The target is a Clan AA aspartic protease.

Target sequence: MRTLITGKVVDFVPTFGAHMDGKCLILNEEGDFEITVDTGFNGGIAIPLEMMDKMDMEFFGYDTFTLATGDIVELPMFMGKVILDDYESKTWFIPGDSLLGMSFLSTVGSILCFDFENETVELRR

Starting nanobody, numbered sequentially along the chain: QVQLQESGGGLVQPGGSLRLSCAASGFTFSKSFMGWVRQAPGEGREWVSAITAYKGKAYYADSVKGRFTIARDNVKNTLYLLMDSLKSDDTAVYYCARHGAYTSDPEYYRFYWGQGTQVTVSS

Here is the predicted structure of the unmutated complex.
């Protein structure tokens, strides 16, 4: 069991650092922006449209998602590359707020550990 | 309120061309991921083409690649679909669409589409 990435809990919000390197999203402890773990989001990865324009992605049409409000929305689905530590994964991206979803986290890691005393979050394999 | 008004459809012979237009209002068009979907009689909706907000990167369904061209004019808030080499299988109502996003901002999360414009390819 090893730690893939470490992040921070700020005001009860678990986040990892993120940045773009060429055509891929890179997840790490720090980055150019923060991306939030959302246990209520069952998808892959959500990021703003302007960040998606920087990535090398394939568009695969639409799928439906349920928002926290209960609203059902149709969203465009993309396949893109994400890198964390030395692990590389292709995963589904959608436009939105910067979120890591449960489908992505469960594919890449086995344990998501929140340390409330030290205010850290870790994804472990 | 989001409004999308399609125009430019009509009857055309196989091999012909049409240009569809979509006038958009009630949202920030320049920040929106836009596209075209179509629906033939008795069938579900099928995505046709999409274009990103910032760099204008275009995507096409395999059935239309090389024949259709999507474009946007962020000054006029207008989306276009240039359709060339039309086939009978392209017969459908074509809808301009604004894609949603996974966000709590009510301006951006809903998928919207217009009333549609009929394209009929017939000899």
């Amino acid at each position: 069991m090893r730690t893939l990435i470490t992040g921070k809990v700020v005001d009860f919000v678990p986040t990892f650092g993120a940045h773009m390197d060429g055509k891929c999203l890179i997840l790490n402890e720090e980055g150019d922006f923060e991306i939030t773990v959302d246990t209520g989001f069952n998808g892959g990865i959500a990021i703003p449209l302007e960040m998606m324009d920087k990535m090398d992605m394939e568009f695969f049409g639409y799928d439906t998602f349920t928002l926290a409000t209960g609203d059902i929305v149709e969203l465009p689905m993309f396949m893109g590359k994400v890198i964390l530590d030395d692990y590389e994964s292709k995963t589904w991206f959608i436009p939105g707020d910067s979120l890591l979803g449960m489908s992505f986290l469960s594919t890449v890691g086995s344990i998501l550990c929140f340390d409330f005393e030290n205010e850290t979050v870790e994804l472990r394999r | 309120q989001v409004q999308l008004q399609e125009s430019g459809g009509g009857l055309v012979q196989p091999g012909g061309s049409l240009r569809l237009s979509c006038a958009a209002s009630g949202f920030t068009f320049s920040k929106s991921f836009m596209g075209w979907v179509r629906q033939a009689p008795g069938e579900g909706r099928e995505w046709v083409s999409a274009i990103t907000a910032y760099k204008g990167k275009a995507y096409y369904a395999d059935s239309v690649k090389g024949r259709f061209t999507i474009a946007r004019d962020n000054v006029k808030n207008t989306l276009y679909l240039l359709m060339d080499s039309l086939k009978s299988d392209d017969t459908a109502v074509y809808y301009c669409a604004r894609h949603g996003a996974y966000t709590s901002d009510p301006e951006y999360y809903r998928f919207y589409w217009g009333q549609g414009t009929q394209v009929t390819v017939s000899s």

Every structure and outcome described here is a computed prediction, and none has been tested by experiment.

The first candidate carries p.Lys57Tyr and p.Tyr59Met, both in CDR2. The binder's Lys57 only grazes target Met55, Asp56 and Met57, while its Tyr59 rests against target Phe59 and Phe78. The candidate is predicted to bind more weakly, so the starting nanobody remains the working design. No reliable pose emerges. Removing a ring from between aromatic neighbors may be costly, but the two mutations cannot be judged separately.

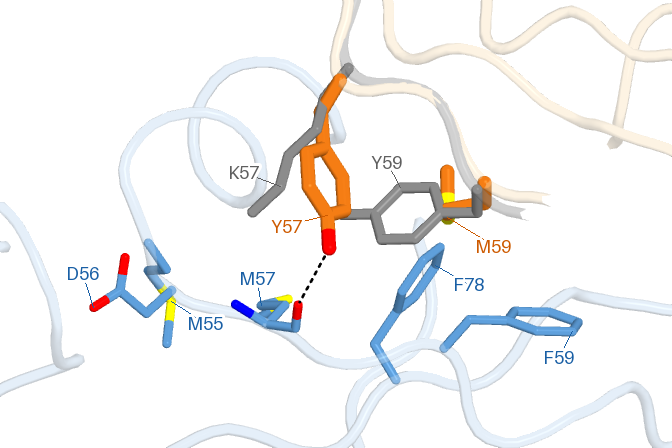
Mutations p.Tyr59Met and p.Lys57Tyr near target Met57, Phe59 and Phe78, with old side chains gray, new ones orange and target residues blue. The close-ups each come from a single predicted structure, whose polar contacts are dashed; the discussion ignores those that don't recur across predictions.

In CDR3, p.Gly100Asn replaces a glycine that brushes target Glu74, Leu75, Pro76 and Pro95, and p.Thr103Gln replaces a threonine hydrogen-bonded to target Asp97. The pair is computed to be unfavorable and is dropped. The binder cannot be placed with confidence, although asparagine may crowd the site and glutamine may be too long to keep the bond.

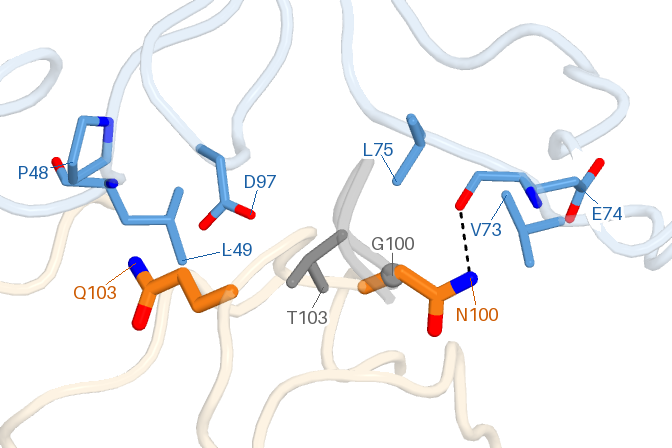
Mutations p.Gly100Asn and p.Thr103Gln near target Glu74, Leu75 and Asp97.

The next candidate combines p.Phe33Trp, p.Tyr54His and p.Thr103His. In CDR1, Phe33 lies against target Leu49, Pro76 and Phe78. Binder Tyr54 touches target Asp53 and makes a backbone hydrogen bond to it, and binder Thr103 bonds to target Asp97. Predicted binding is weaker, and the working design stands. There is no dependable pose, so crowding by the larger tryptophan is only a possibility.

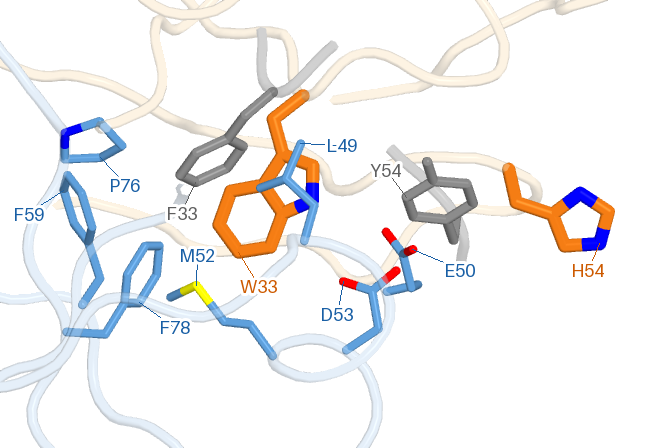
Mutations p.Phe33Trp and p.Tyr54His near target Leu49, Asp53, Pro76 and Phe78.

Mutations p.Thr52Val, p.His99Phe and p.Tyr109Leu each exchange a hydrogen-bonding side chain for a nonpolar one. Binder Thr52 bonds to target Asp53, binder His99 bonds to target Tyr62 and touches Pro76, and binder Tyr109 bonds to target Asp71 and touches Leu67. This candidate is predicted to bind far more tightly and becomes the working design.

Val52 now meets target Leu49 and Asp53, Phe99 sits against target Phe59, Tyr62 and Pro76, and Leu109 rests on target Val73. All three hydrogen bonds disappear, as does the backbone bond from binder Tyr54. Nonpolar packing on the target's strands probably outweighs these bonds, whose partners could also be satisfied by water, but no single mutation can take the credit.

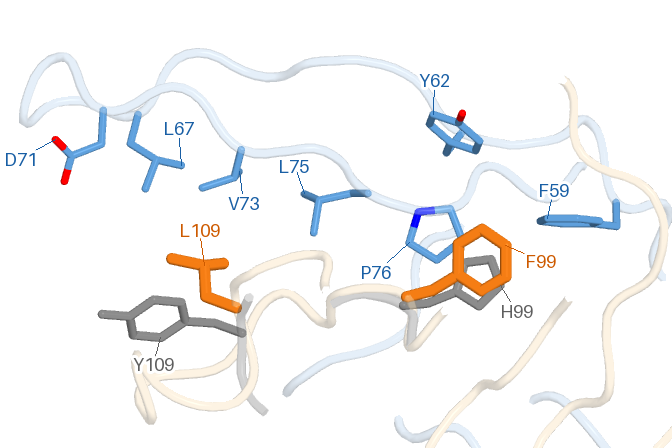
Mutations p.Tyr109Leu and p.His99Phe near target Phe59, Tyr62, Asp71, Val73 and Pro76.

Next, p.Val52Thr restores the threonine, alongside p.Ala53Ile and p.Ala101Val. Binder Val52 touches Leu49 and Asp53 on a target helix, binder Ala53 has no steady partner, and binder Ala101 touches target Pro95. The combination is computed to be favorable, and all three mutations are carried forward.

Thr52 regains its bond to target Asp53. Ile53 reaches target Leu49 and Glu50, and the backbones of binder Ile53 and Tyr54 both bond to target Asp53. Val101 stays on target Pro95. Fuller engagement of the helix is a likely reason, and the result suggests that valine at position 52 is not essential to the previous gain.

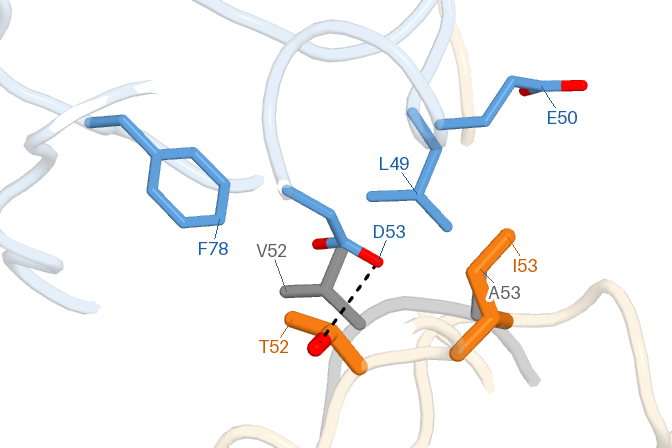
Mutations p.Val52Thr and p.Ala53Ile near target Leu49, Glu50 and Asp53.

Two rings give way to flexible nonpolar side chains in p.Phe33Leu and p.Phe111Met. In the working design, Phe33 contacts target Leu49, Phe59, Pro76 and Phe78, and Phe111 contacts target Tyr62 and Glu74. The candidate is predicted to bind more tightly and becomes the working design. Leu33 keeps only target Pro76 and Phe78, while Met111 keeps both partners. The contacts do not explain the gain, though either side chain might fit with less strain than a rigid ring.

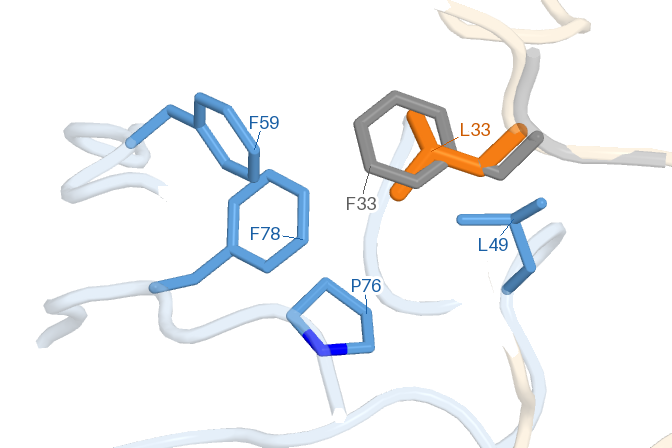
Mutation p.Phe33Leu near target Leu49, Phe59, Pro76 and Phe78.

The following candidate carries p.Tyr59Arg, p.Phe99Tyr and p.Tyr102Gln. Binder Tyr59 lies on target Phe59 and Phe78, and binder Phe99 on target Phe59, Tyr62 and Pro76. Binder Tyr102 nestles among target Phe41, Leu67, Leu75, Ile94 and Leu99, while its backbone hydrogen-bonds to the backbones of target Pro95 and Asp97. The set is computed to be strongly unfavorable and is discarded.

Arg59 bonds to the backbone of target Met57 but loses Phe78, and Tyr99 keeps the same neighbors. Gln102 retains the backbone bonds but packs only against target Phe41 and Ala46. Placing polar groups against two hydrophobic patches probably accounts for much of the loss.

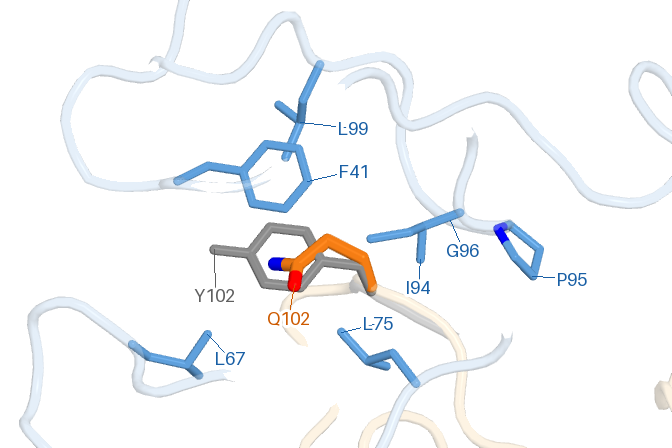
Mutation p.Tyr102Gln among target Phe41, Leu67, Leu75, Ile94 and Leu99.

Mutations p.Lys31Asp and p.Gly100Pro alter two lightly engaged binder residues: Lys31 skims target Leu49, and Gly100 skims target Glu74 through Pro76 and Pro95. The candidate is predicted to bind more weakly and is not kept. Asp31 remains peripheral. Pro100 presses on target Leu75 and Pro76, but binder Leu109 loses target Val73. Proline may reshape CDR3, buying contact in one place at the expense of another.

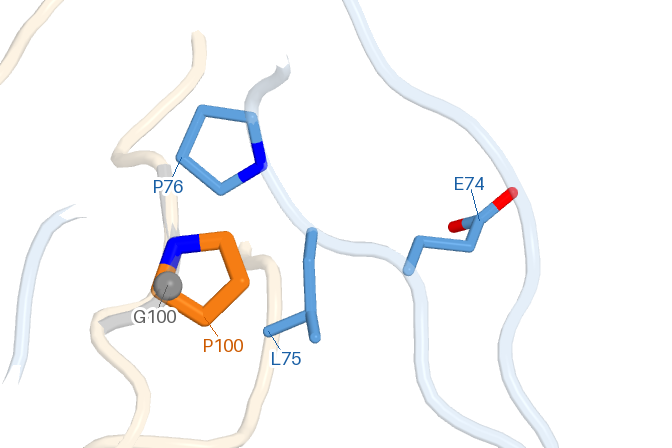
Mutation p.Gly100Pro beside target Glu74, Leu75 and Pro76.

Another candidate joins p.Tyr59Arg with p.Phe99Leu and p.Tyr102Phe. The binder's Tyr59 and Phe99 both touch target Phe59, and its Tyr102 occupies the hydrophobic pocket around target Phe41 and Leu75. Predicted binding is far weaker, and the working design is unchanged. No trustworthy pose is available. Phenylalanine lacks only tyrosine's hydroxyl, so the loss of rings at binder positions 59 and 99 may matter more.

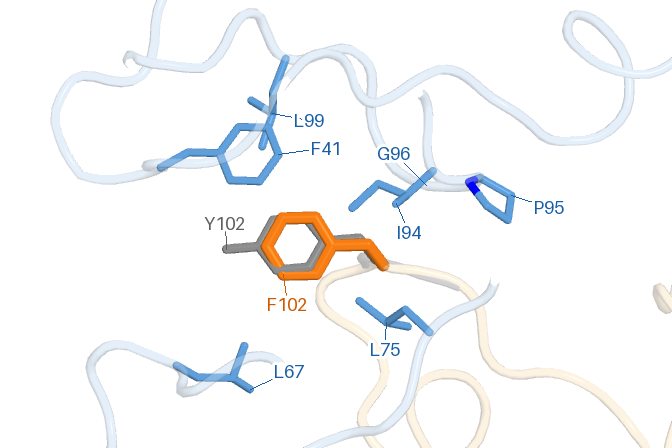
Mutation p.Tyr102Phe among target Phe41, Leu67, Leu75 and Ile94.

With p.Ile53Asn, p.Phe99Ser and p.Val101Ile, the residues replaced are those lying, respectively, on the target helix, on target Phe59, Tyr62 and Pro76, and on target Pro95. The set is computed to be unfavorable and is left behind. Asn53 keeps target Leu49 but loses Glu50 and the backbone bond to Asp53. Ser99 bonds to target Tyr62 but no longer reaches Phe59, and Ile101 still touches target Pro95. A hydrogen bond to target Tyr62 again seems a poor substitute for a phenyl ring.

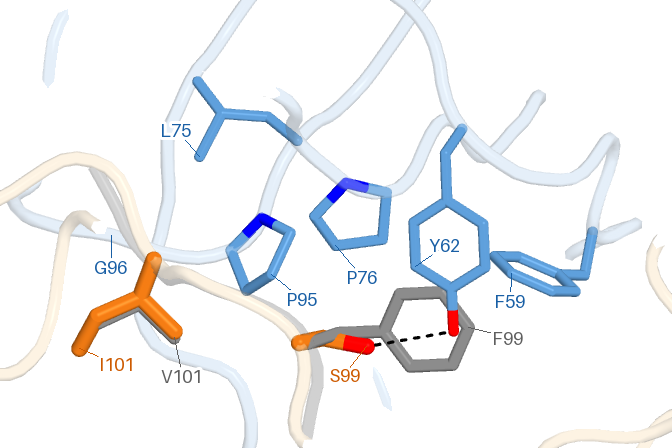
Mutations p.Phe99Ser and p.Val101Ile near target Phe59, Tyr62, Pro76 and Pro95.

Next come p.Tyr54Ser, p.Gly100Pro and p.Val101Thr. Binder Tyr54 leans on target Asp53, Gly100 lightly touches the target strand around Leu75, and Val101 meets target Pro95. This candidate is predicted to bind more weakly and is set aside. Ser54 keeps only its backbone bond, and Thr101 stays on target Pro95. Pro100 again meets target Leu75 and Pro76, while binder Thr103 now touches target Gly96 and Asp97 without its hydrogen bond. Both proline candidates thus lose an interaction elsewhere in CDR3, consistent with a distorted loop.

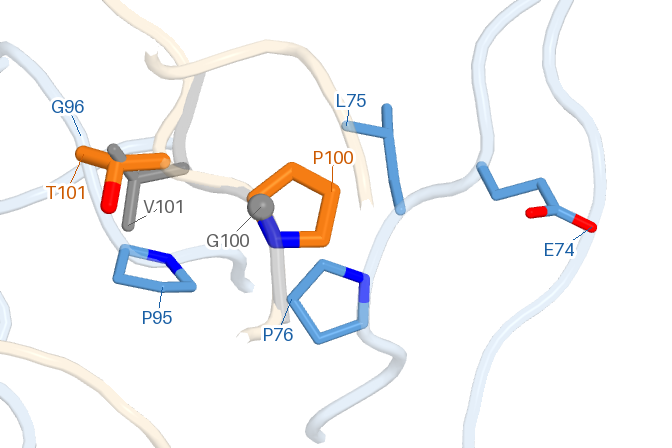
Mutations p.Gly100Pro and p.Val101Thr near target Leu75, Pro76 and Pro95.

Mutations p.Tyr59Ile and p.Tyr102His replace the tyrosine on target Phe59 and Phe78 and the tyrosine in the pocket. The pair is computed to be strongly unfavorable, so both tyrosines stay. Ile59 misses target Phe78. His102 keeps the backbone bonds and target Phe41, Leu75 and Ile94, but loses Leu67 and Leu99. Framework Trp47 also loses target Phe60. Thinner coverage of both hydrophobic patches is the likely cause.

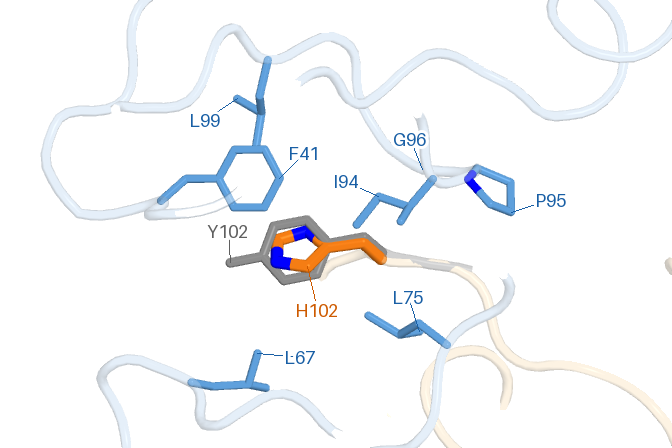
Mutation p.Tyr102His among target Phe41, Leu67, Leu75, Ile94 and Leu99.

A further candidate carries p.Lys57Ile, p.Tyr102Asn and p.Leu109His. In the working design, Lys57 grazes target Asp53 and Met55, Tyr102 fills the pocket, and Leu109 touches target Val73. The candidate is predicted to bind far more weakly and is discarded. Ile57 settles against target Asp53, and His109 shifts to target Leu67. Asn102 keeps its backbone bonds but loses all pocket packing, and binder Thr103 loses its bond to target Asp97. Backbone pairing apparently cannot make up for a vacated pocket.

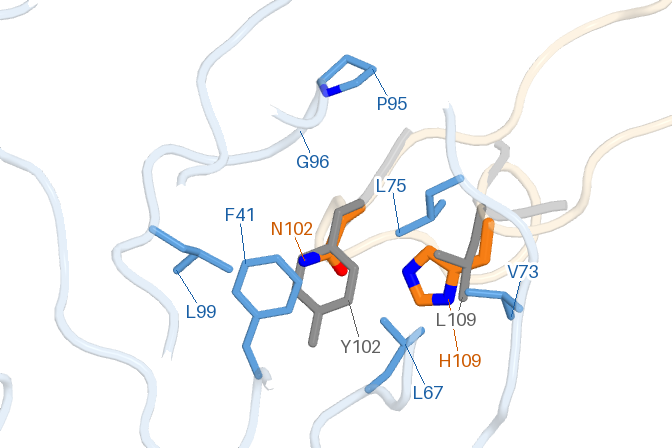
Mutations p.Tyr102Asn and p.Leu109His near target Phe41, Leu67, Val73 and Leu75.

Mutations p.Tyr54His, p.Val101Met and p.Tyr102Leu change the residues on target Asp53, on target Pro95 and in the pocket. Predicted binding is about the same, and the working design is retained. His54 and Met101 preserve their predecessors' contacts. Leu102 keeps the backbone bonds and touches target Phe41 and Leu75, while binder Leu109 gains target Leu67. Leucine reaches less of the pocket than histidine does, which suggests that nonpolar character matters here, although the accompanying mutations differ and may compensate.

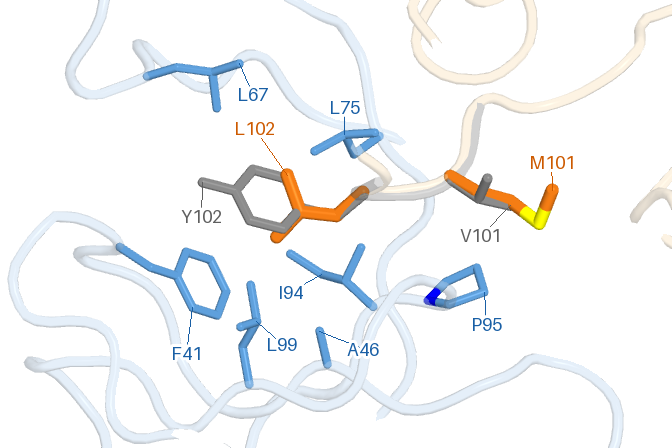
Mutations p.Tyr102Leu and p.Val101Met near target Phe41, Leu75 and Pro95.

The next combination is p.Tyr54Phe, p.Phe99Ser and p.Tyr102Asp, affecting the rings on target Asp53, on the patch around target Tyr62, and in the pocket. It is computed to be strongly unfavorable and is not adopted. The pose is too uncertain to give contacts, but burying a carboxylate among nonpolar residues is generally costly, and serine would cover little of the surface that binder Phe99 leaves.

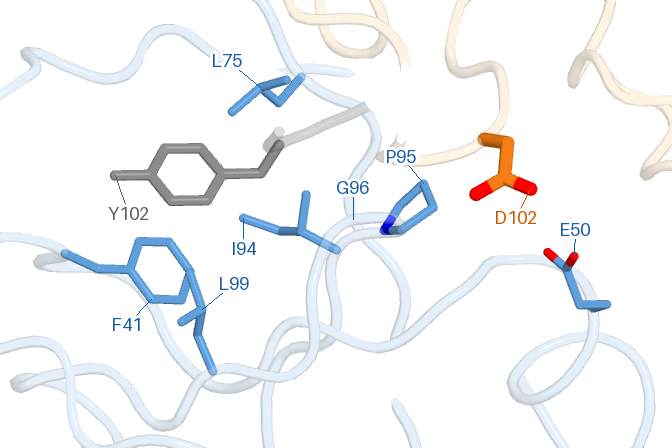
Mutation p.Tyr102Asp, laid onto the working design's pose, near target Phe41, Leu75, Ile94 and Leu99.

Another candidate combines p.Ile53Lys, p.Val101Leu and p.Thr103His. Binder Ile53 touches target Leu49 and Glu50 and bonds through its backbone to target Asp53, while Val101 rests on target Pro95 and Thr103 bonds to target Asp97. The candidate is predicted to bind more weakly and is dropped. Lys53 retains only target Glu50, Leu101 keeps target Pro95, and His103 touches target Asp97 without bonding. A new backbone bond from binder Ser104 to target Asp97 apparently does not offset these losses.

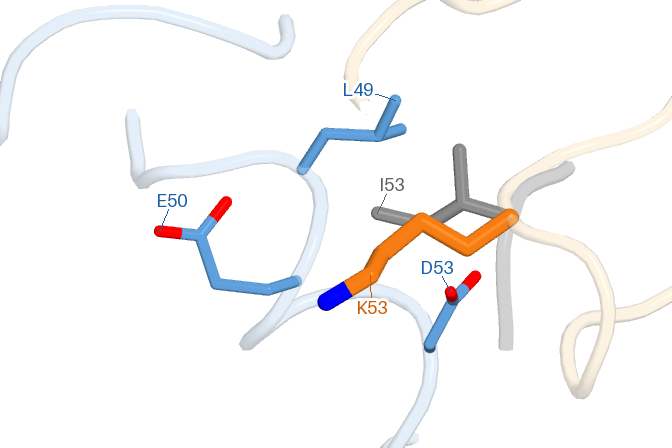
Mutation p.Ile53Lys beside target Leu49, Glu50 and Asp53.

The best design overall is the sixth candidate, which is predicted to bind far more tightly than the start and has a confidently modelled interface. It carries p.Phe33Leu, p.Ala53Ile, p.His99Phe, p.Ala101Val, p.Tyr109Leu and p.Phe111Met.

Its sequence: QVQLQESGGGLVQPGGSLRLSCAASGFTFSKSLMGWVRQAPGEGREWVSAITIYKGKAYYADSVKGRFTIARDNVKNTLYLLMDSLKSDDTAVYYCARFGVYTSDPEYLRMYWGQGTQVTVSS

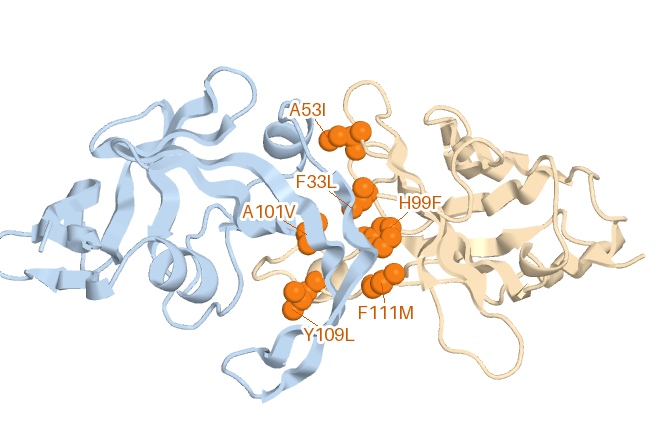
The whole final complex, with the target pale blue, the binder pale orange and side chains that differ from the start as orange spheres.

Against this target, the predictions favor nonpolar coverage of the strands: binder Phe99 on target Phe59, Tyr62 and Pro76, binder Tyr59 spanning target Phe59 and Phe78, and flexible hydrophobic side chains at binder positions 33, 109 and 111. Framework Val37, Trp47 and Trp113 add packing around target Tyr62. At the helix, they favor binder Ile53 against target Leu49, with Thr52 and the CDR2 backbone bonding to target Asp53. Binder position 102 pairs its backbone with target Pro95 and Asp97 and appears to need a bulky, largely nonpolar side chain, tyrosine or perhaps leucine, flanked by a nonpolar residue at 101 and a hydrogen-bonding threonine at 103.

The predictions disfavor smaller polar or charged residues at binder positions 99 and 102, polar replacements for Ile53, loss of the ring at 59, and proline or asparagine in place of Gly100. Because every candidate changes several residues, each preference is inferred from combinations of mutations.